# Designing a minibinder against a RES domain-containing protein from Chamaesiphon

Target sequence: MIWRICEATFAESAFSGEGARIVGGRWNSKGKRMVYTAEHLSLAILEVFVHLNVPTGERDFFVAIKAEISDDLEIEYMNVDRLPTDWCLSSSKSSLQSLGDEWIDSGRTPILAVPSAIVPQEFNYLINPLHPQFDVLIIHQAQSFNFDARMWK

Starting binder: HKKKISDEEFRKLMAEFVTKMLEKYSLEEFFKKAFKELKEYFKENGYDLEELGISKEEIIEQLWIDYFFLSEDYSSKLSYKEFKEYLEKYMNQ

This is the structural model for those sequences.
């Protein structure tokens, strides 16, 4: 099981990679489609919490979407030796973008597991939505999600 | 006679607007043009943005939220503080 949180208005396009194409991401340059997910729902929540920095407890407009990785989906694991020493820092993003872009352009696997910049002992799963095996991914119906108001005390 | 907007419709229009703007423009151009083009986008959809009773701070927060969730790494190159400061620079144009 892997997880993605988004605002409800983006739920239908959440696994299209359109956001990554438009604005880029940690592991992709603008123009590349990539879907970012977390190994656990709690990891996804933490990643939103540390970066959003706006009170969300009064906003009822978030959804959590889980997906199932069947045994038929190949998962490639990022070789941590390829990562720059300071890869968690924002100054390293161009190096990470080059690694993710190479993986996307290669088309060799549908999923790349990378360490989370927030919890490096856990994974984010990067998905190539244009890979032929993408349709094997089982994407569940979006579930309404509310952040616990105590998170922004 | 003023036309009201539901919270759901407001969020839909804001998300559509931000997506279209960031597909068309650089981030710098987005900051310069956002408020003028947002008023026109709402007008095209039958709303006078200035008459909806939505504060400029609420609009800025929603622009940030839409930009944030479009950004796949959540650690965008800008903080909310920086994003807000850039938008406010051009608010009175």
């Amino acid at each position: 099981m892997i997880w993605r949180i988004c605002e409800a208005t983006f739920a239908e396009s959440a696994f299209s990679g359109e956001g990554a194409r438009i604005v880029g991401g940690r592991w992709n340059s603008k123009g590349k489609r990539m879907v970012y997910t977390a190994e656990h729902l709690s990891l996804a929540i933490l990643e939103v919490f540390v970066h959003l920095n706006v009170p969300t407890g009064e906003r009822d407009f978030f959804v959590a979407i889980k997906a199932e990785i069947s045994d038929d989906l190949e998962i490639e694991y990022m070789n941590v030796d390829r990562l720059p020493t300071d890869w968690c820092l924002s100054s390293s993003k161009s190096s990470l973008q080059s690694l993710g872009d190479e993986w996307i352009d290669s088309g060799r696997t549908p999923i790349l597991a990378v360490p989370s910049a927030i919890v490096p002992q856990e994974f984010n799963y990067l998905i190539n939505p244009l890979h032929p095996q993408f349709d094997v991914l089982i994407i569940h119906q979006a579930q309404s999600f509310n952040f616990d108001a105590r998170m922004w005390k | 006679h003023k036309k009201k907007i539901s919270d759901e419709e407001f969020r839909k229009l804001m998300a559509e607007f931000v997506t279209k703007m960031l597909e068309k423009y650089s981030l710098e151009e987005f900051f310069k043009k956002a408020f003028k083009e947002l008023k026109e986008y709402f007008k095209e959809n039958g709303y006078d943005l200035e008459e909806l009773g939505i504060s400029k701070e609420e609009i800025i927060e929603q622009l940030w939220i839409d930009y944030f969730f479009l950004s796949e790494d959540y650690s965008s190159k800008l903080s909310y503080k920086e994003f807000k400061e850039y938008l406010e620079k051009y608010m009175n144009q």

All structures and binding effects here are computed predictions, and none has been measured.

## E to D at position 23, W to H at position 64

Binder E23 forms a salt bridge with target R21, while W64 touches target L52 and V54. Is this variant predicted to be beneficial, detrimental or neutral?

Neutral, so the parent sequence stays. D23 keeps the bridge and meets target I22. H64 only grazes target L52, but binder I65 and F69 now reach that residue, perhaps compensating.

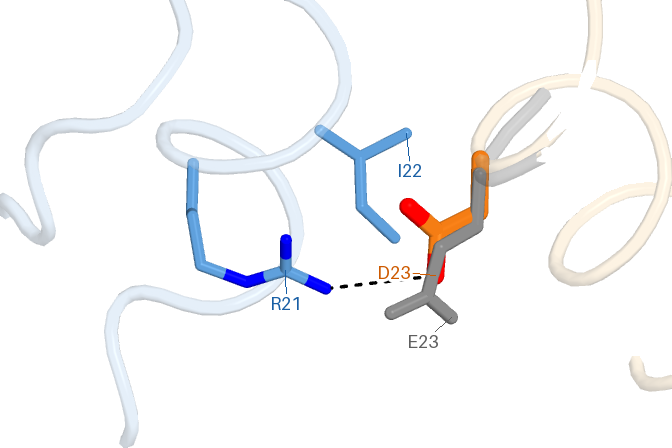
E to D at position 23 near target R21 and I22, with the old side chain gray, the new one orange and target residues blue. In every panel, a dashed line is a polar contact in that particular model; the discussion ignores those that don't recur across predictions.

## E to D at position 23, L to P at position 70

Binder E23 pairs with target R21, and L70 rests against target F10 and V23. Would these swaps make the modelled complex more or less stable?

Much less stable. D23 loses the bridge, and P70 keeps only F10. Since D23 was tolerated earlier, the likelier culprit is proline, which tends to disrupt helices.

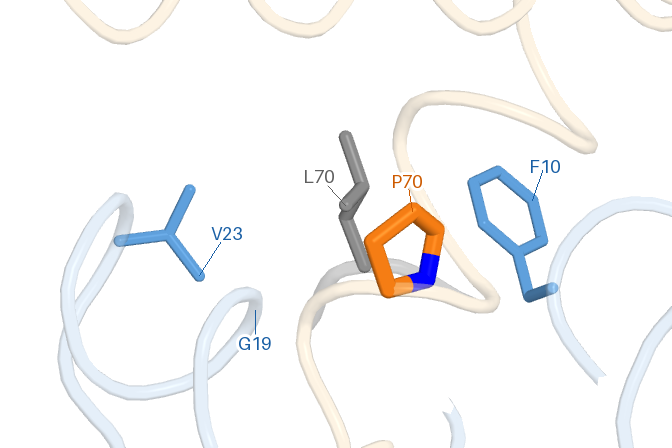
L to P at position 70, with target F10, G19 and V23.

## F to E at position 69, D to N at position 73

Binder F69 sits among target I5, C6, F10, V48 and F62. D73 hydrogen-bonds to the backbone of target R26. Should we expect a gain of binding?

No, predicted binding falls sharply, and the binder cannot be placed reliably. Burying a charge in that greasy pocket is probably costly, though N73 may contribute.

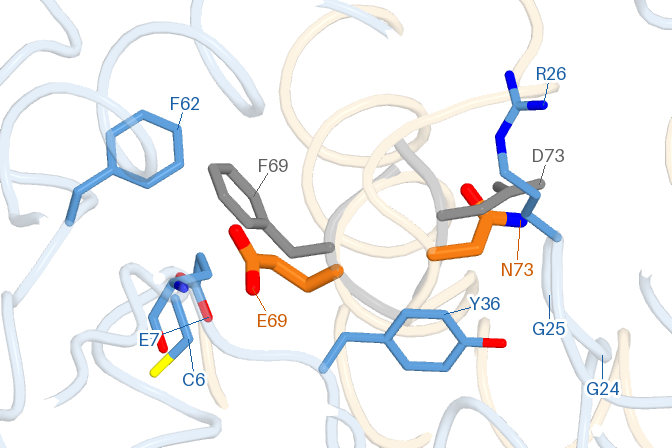
F to E at position 69 and D to N at position 73, with target C6, R26 and F62.

## F to M at position 69, L to V at position 70

Binder F69 occupies the hydrophobic pocket, and L70 covers target F10 and V23. True or false: these swaps strengthen predicted binding.

False; it weakens. M69 adds target E7 but misses F10 and V48, while V70 holds only V23. Both remain hydrophobic, suggesting that shape and reach matter too.

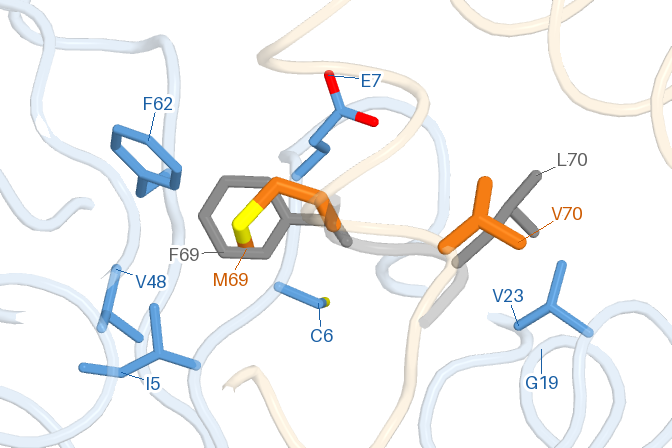
F to M at position 69 and L to V at position 70, with target V23, V48 and F62.

## A to F at position 15, Y to H at position 74

Binder A15 touches target T9 and F10. Y74 lies against target V48 and H51 and hydrogen-bonds to the I5 backbone. Is this an upgrade?

No, a predicted downgrade. F15 finds no new partners, and H74 retains only H51. Histidine is probably too short to stand in for tyrosine, although the bulk of F15 could also matter.

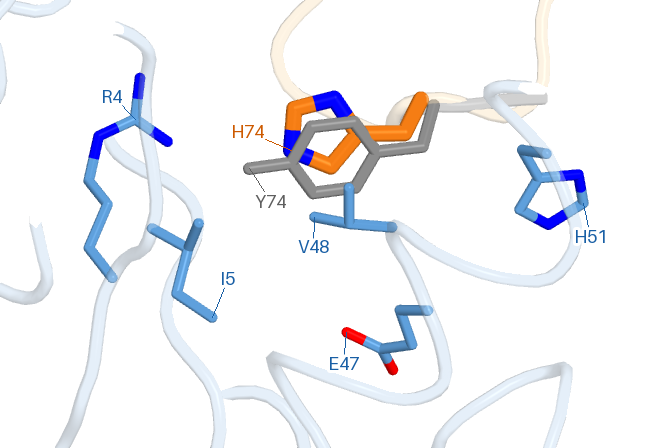
Y to H at position 74, with target I5, V48 and H51.

## L to I at position 22, D to S at position 66

Binder L22 touches target V23, and D66 sits near the like-charged target E7. Is the predicted effect beneficial, detrimental or neutral?

Beneficial, and this variant becomes the parent sequence. Binder I22 meets target I22, which binder L70 now reaches too, and S66 brushes target E7 and F10. Relieved repulsion and better packing are both plausible reasons.

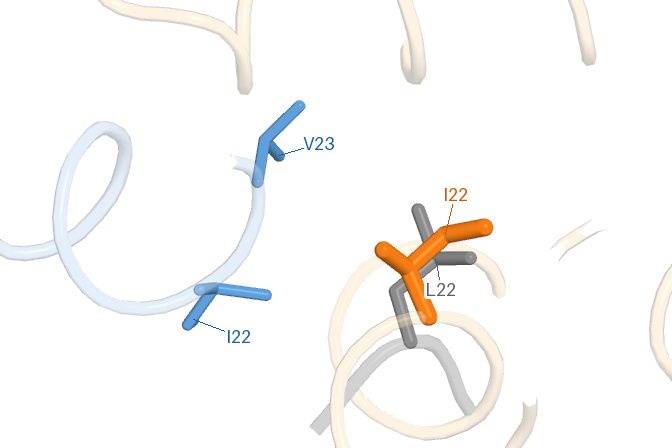
L to I at position 22, with target I22 and V23.

## F to N at position 68, E to Y at position 72

Binder F68 nestles against target V48, H51 and L52. E72 forms a salt bridge with target R4 beside G19, A20 and Y36. Would the modelled complex be more or less stable?

Far less stable, with no dependable binding arrangement. Asparagine likely leaves a hydrophobic patch poorly covered, and tyrosine may crowd the space by R4.

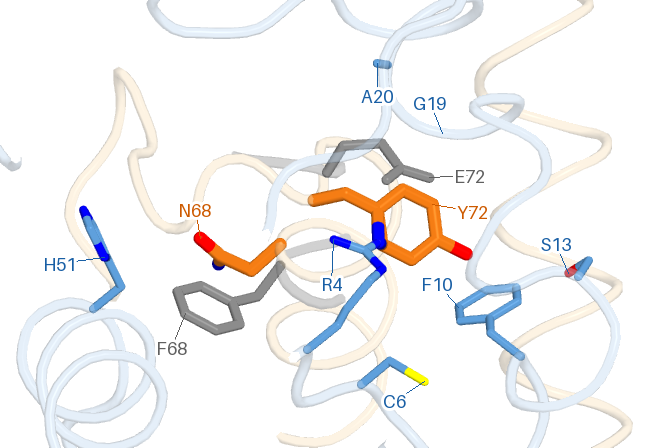
F to N at position 68 and E to Y at position 72, with target R4, A20 and H51.

## E to M at position 23, K to T at position 77

Binder E23 pairs with target R21 and touches I22, while K77 skims target K93. Is this a gain-of-binding variant?

No, it is predicted to lose binding. M23 keeps only I22, and T77 settles against K93. The missing salt bridge may outweigh that added contact.

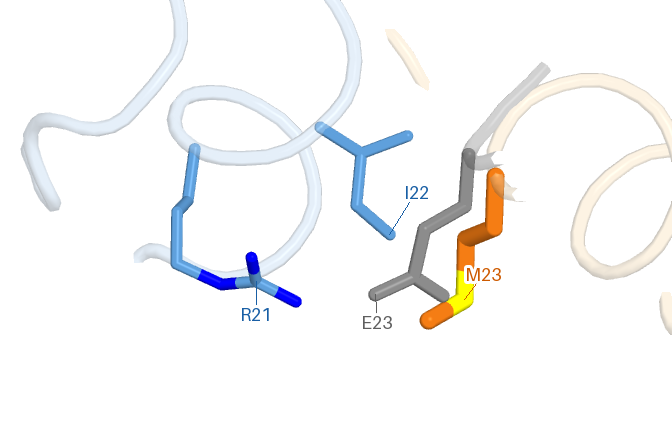
E to M at position 23, with target R21 and I22.

## F to Y at position 68, S to F at position 76

Binder F68 contacts target V48, H51 and L52, whereas S76 has no consistent partner. True or false: predicted binding improves.

False; it gets much weaker. Y68 hydrogen-bonds to the target backbone at V48 and L52, and F76 reaches target S90 and K93. However, binder Q62 and W64 lose hydrogen bonds, so accommodating the larger residues may disturb the helix's fit.

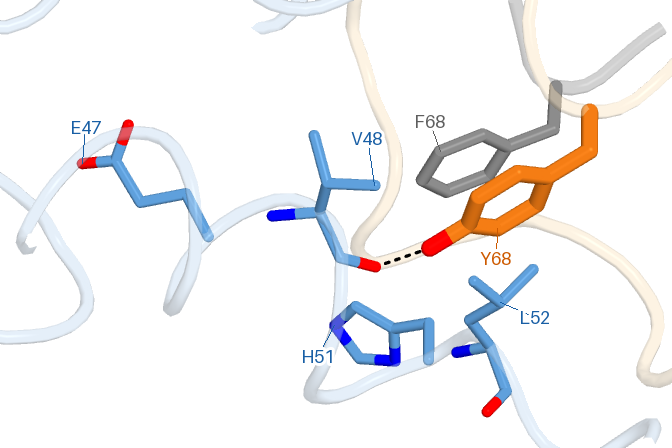
F to Y at position 68, with target V48, H51 and L52.

## A to M at position 15, E to I at position 23

Binder A15 lies against target T9 and F10, and E23 pairs with target R21. Is this variant an upgrade?

No, a large predicted downgrade. M15 trades T9 for E7, and I23 touches only target I22. Losing the bridge again may hurt, as may enlarging position 15.

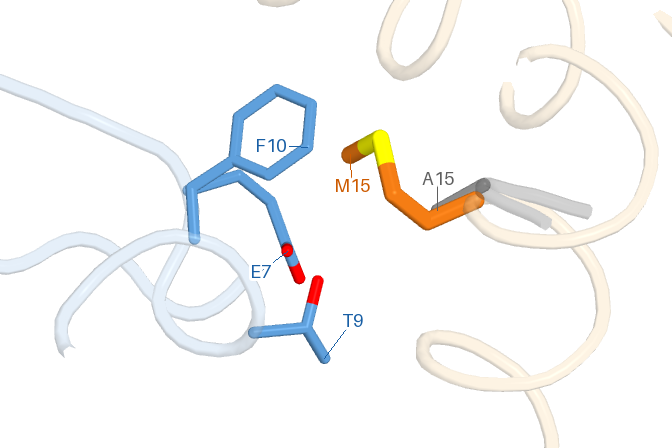
A to M at position 15, with target E7, T9 and F10.

## I to E at position 65, F to S at position 68

Binder I65 lightly touches target E7, L52, V54, R59 and F61, while F68 covers target V48, H51 and L52. Beneficial, detrimental or neutral?

Strongly detrimental in the prediction, which finds no convincing placement. Stripping two hydrophobic side chains from one helix face probably removes important packing.

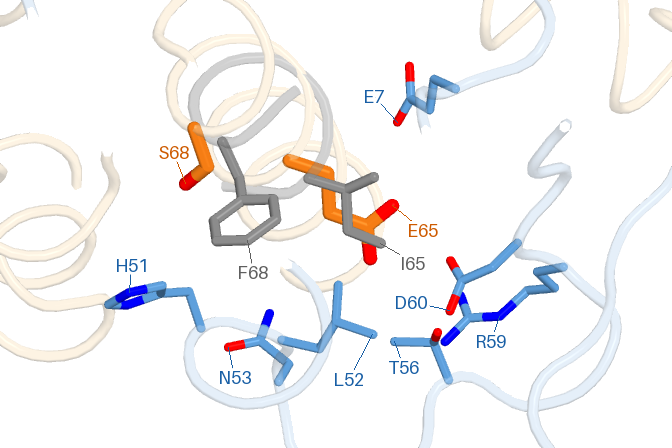
I to E at position 65 and F to S at position 68, with target E7, H51 and L52.

## E to Q at position 72, K to I at position 77

Binder E72 forms a salt bridge with target R4, and K77 lies just within reach of target K93. Would the modelled complex be more or less stable?

More stable, making this the new parent sequence. Q72 hydrogen-bonds to R4 and still fits against target G19, A20 and Y36. I77 grazes target V23. The contacts do not readily explain the gain, and neither swap can be credited alone.

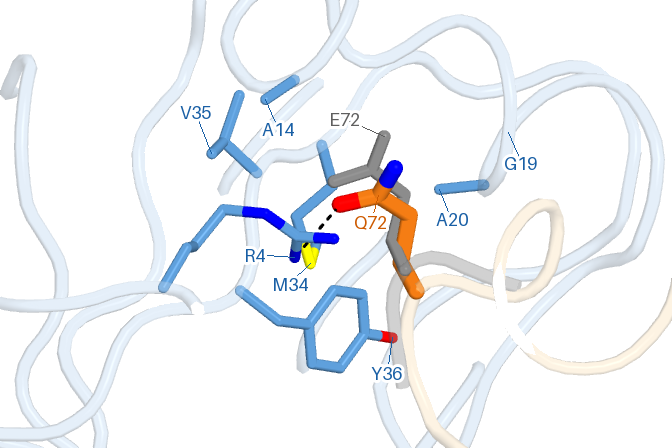
E to Q at position 72, with target R4, G19, A20 and Y36.

## L to V at position 70, S to V at position 75

Binder L70 spans target F10, I22 and V23. S75 hydrogen-bonds to target R26 and touches H51. Should this count as a gain-of-binding variant?

No, the predicted loss is large. V70 reaches only F10, while V75 touches R26 without the hydrogen bond. Shorter reach and the missing hydroxyl probably both cost something.

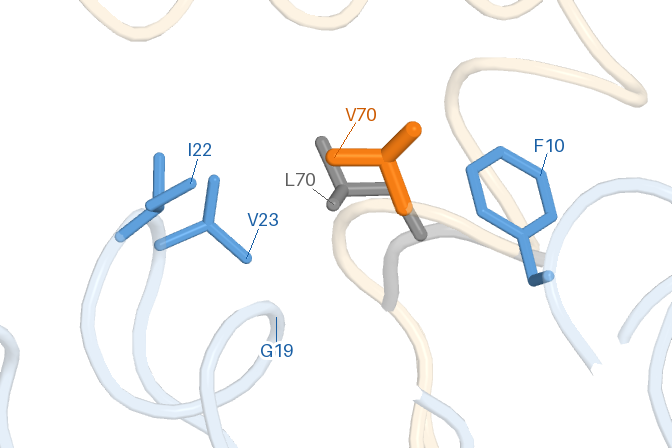
L to V at position 70, with target F10, I22 and V23.

## L to V at position 70, Y to S at position 74

Binder L70 covers target F10, I22 and V23. Y74 contacts target E47, V48 and H51 and bonds to the I5 backbone. True or false: these swaps strengthen predicted binding.

False; it drops steeply. V70 again keeps only F10, and S74 has no lasting contact. Binder S75 also loses its bond to target R26, hinting that tyrosine steadies the loop.

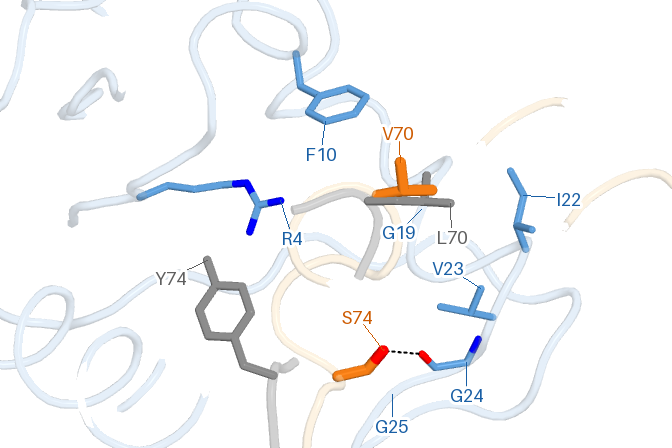
L to V at position 70 and Y to S at position 74, with target R4, F10 and V23.

## F to Y at position 69, S to K at position 75

Binder F69 sits among target C6, E7, F10, V48 and F62, and S75 bonds to target R26. Is this an upgrade?

No, a severe predicted downgrade, with the binder's position left uncertain. The pocket may not accept a hydroxyl, and lysine could repel R26.

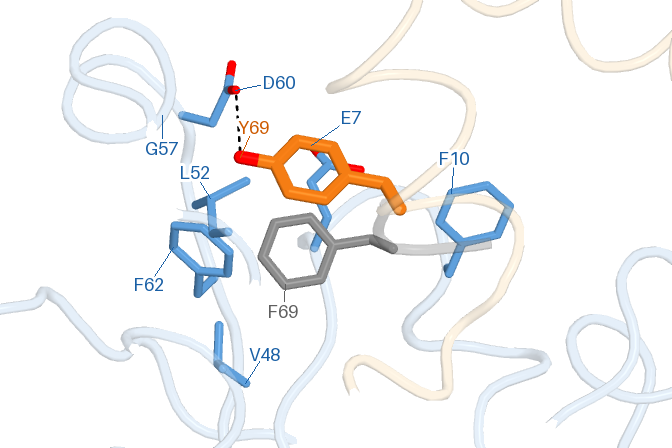
F to Y at position 69, with target F10, V48 and F62.

## The resulting design

The best design carries L to I at position 22, D to S at 66, E to Q at 72 and K to I at 77. It is predicted to bind far better than the start, with a confidently modelled interface.

Final binder: HKKKISDEEFRKLMAEFVTKMIEKYSLEEFFKKAFKELKEYFKENGYDLEELGISKEEIIEQLWISYFFLSQDYSSILSYKEFKEYLEKYMNQ

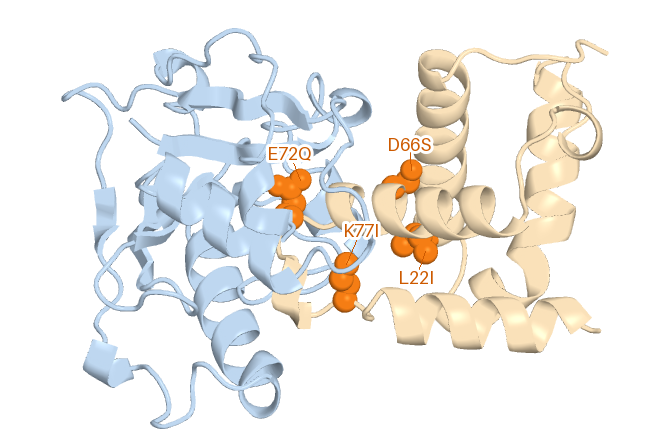
The final complex, with the target pale blue, the binder pale orange and changed side chains as orange spheres.

## What this target wants

The predictions favor a hydrophobic core on the binder's third helix: phenylalanine at 68 against target V48, H51 and L52, phenylalanine at 69 in the pocket by F10 and F62, and leucine at 70 across F10, I22 and V23.

In the following loop, they favor Q72 by target R4, D73 and S75 bonding to target R26, and Y74 reaching the target's I5 backbone. Elsewhere, they favor a small residue at 15, an acid at 23 facing target R21, and neutral S66 near target E7, along with isoleucine at 22 and 77.

Since every swap came paired, these individual preferences are inferences. The predictions argue against polar replacements in the core, even tyrosine, as well as proline or valine at 70 and smaller residues at 74.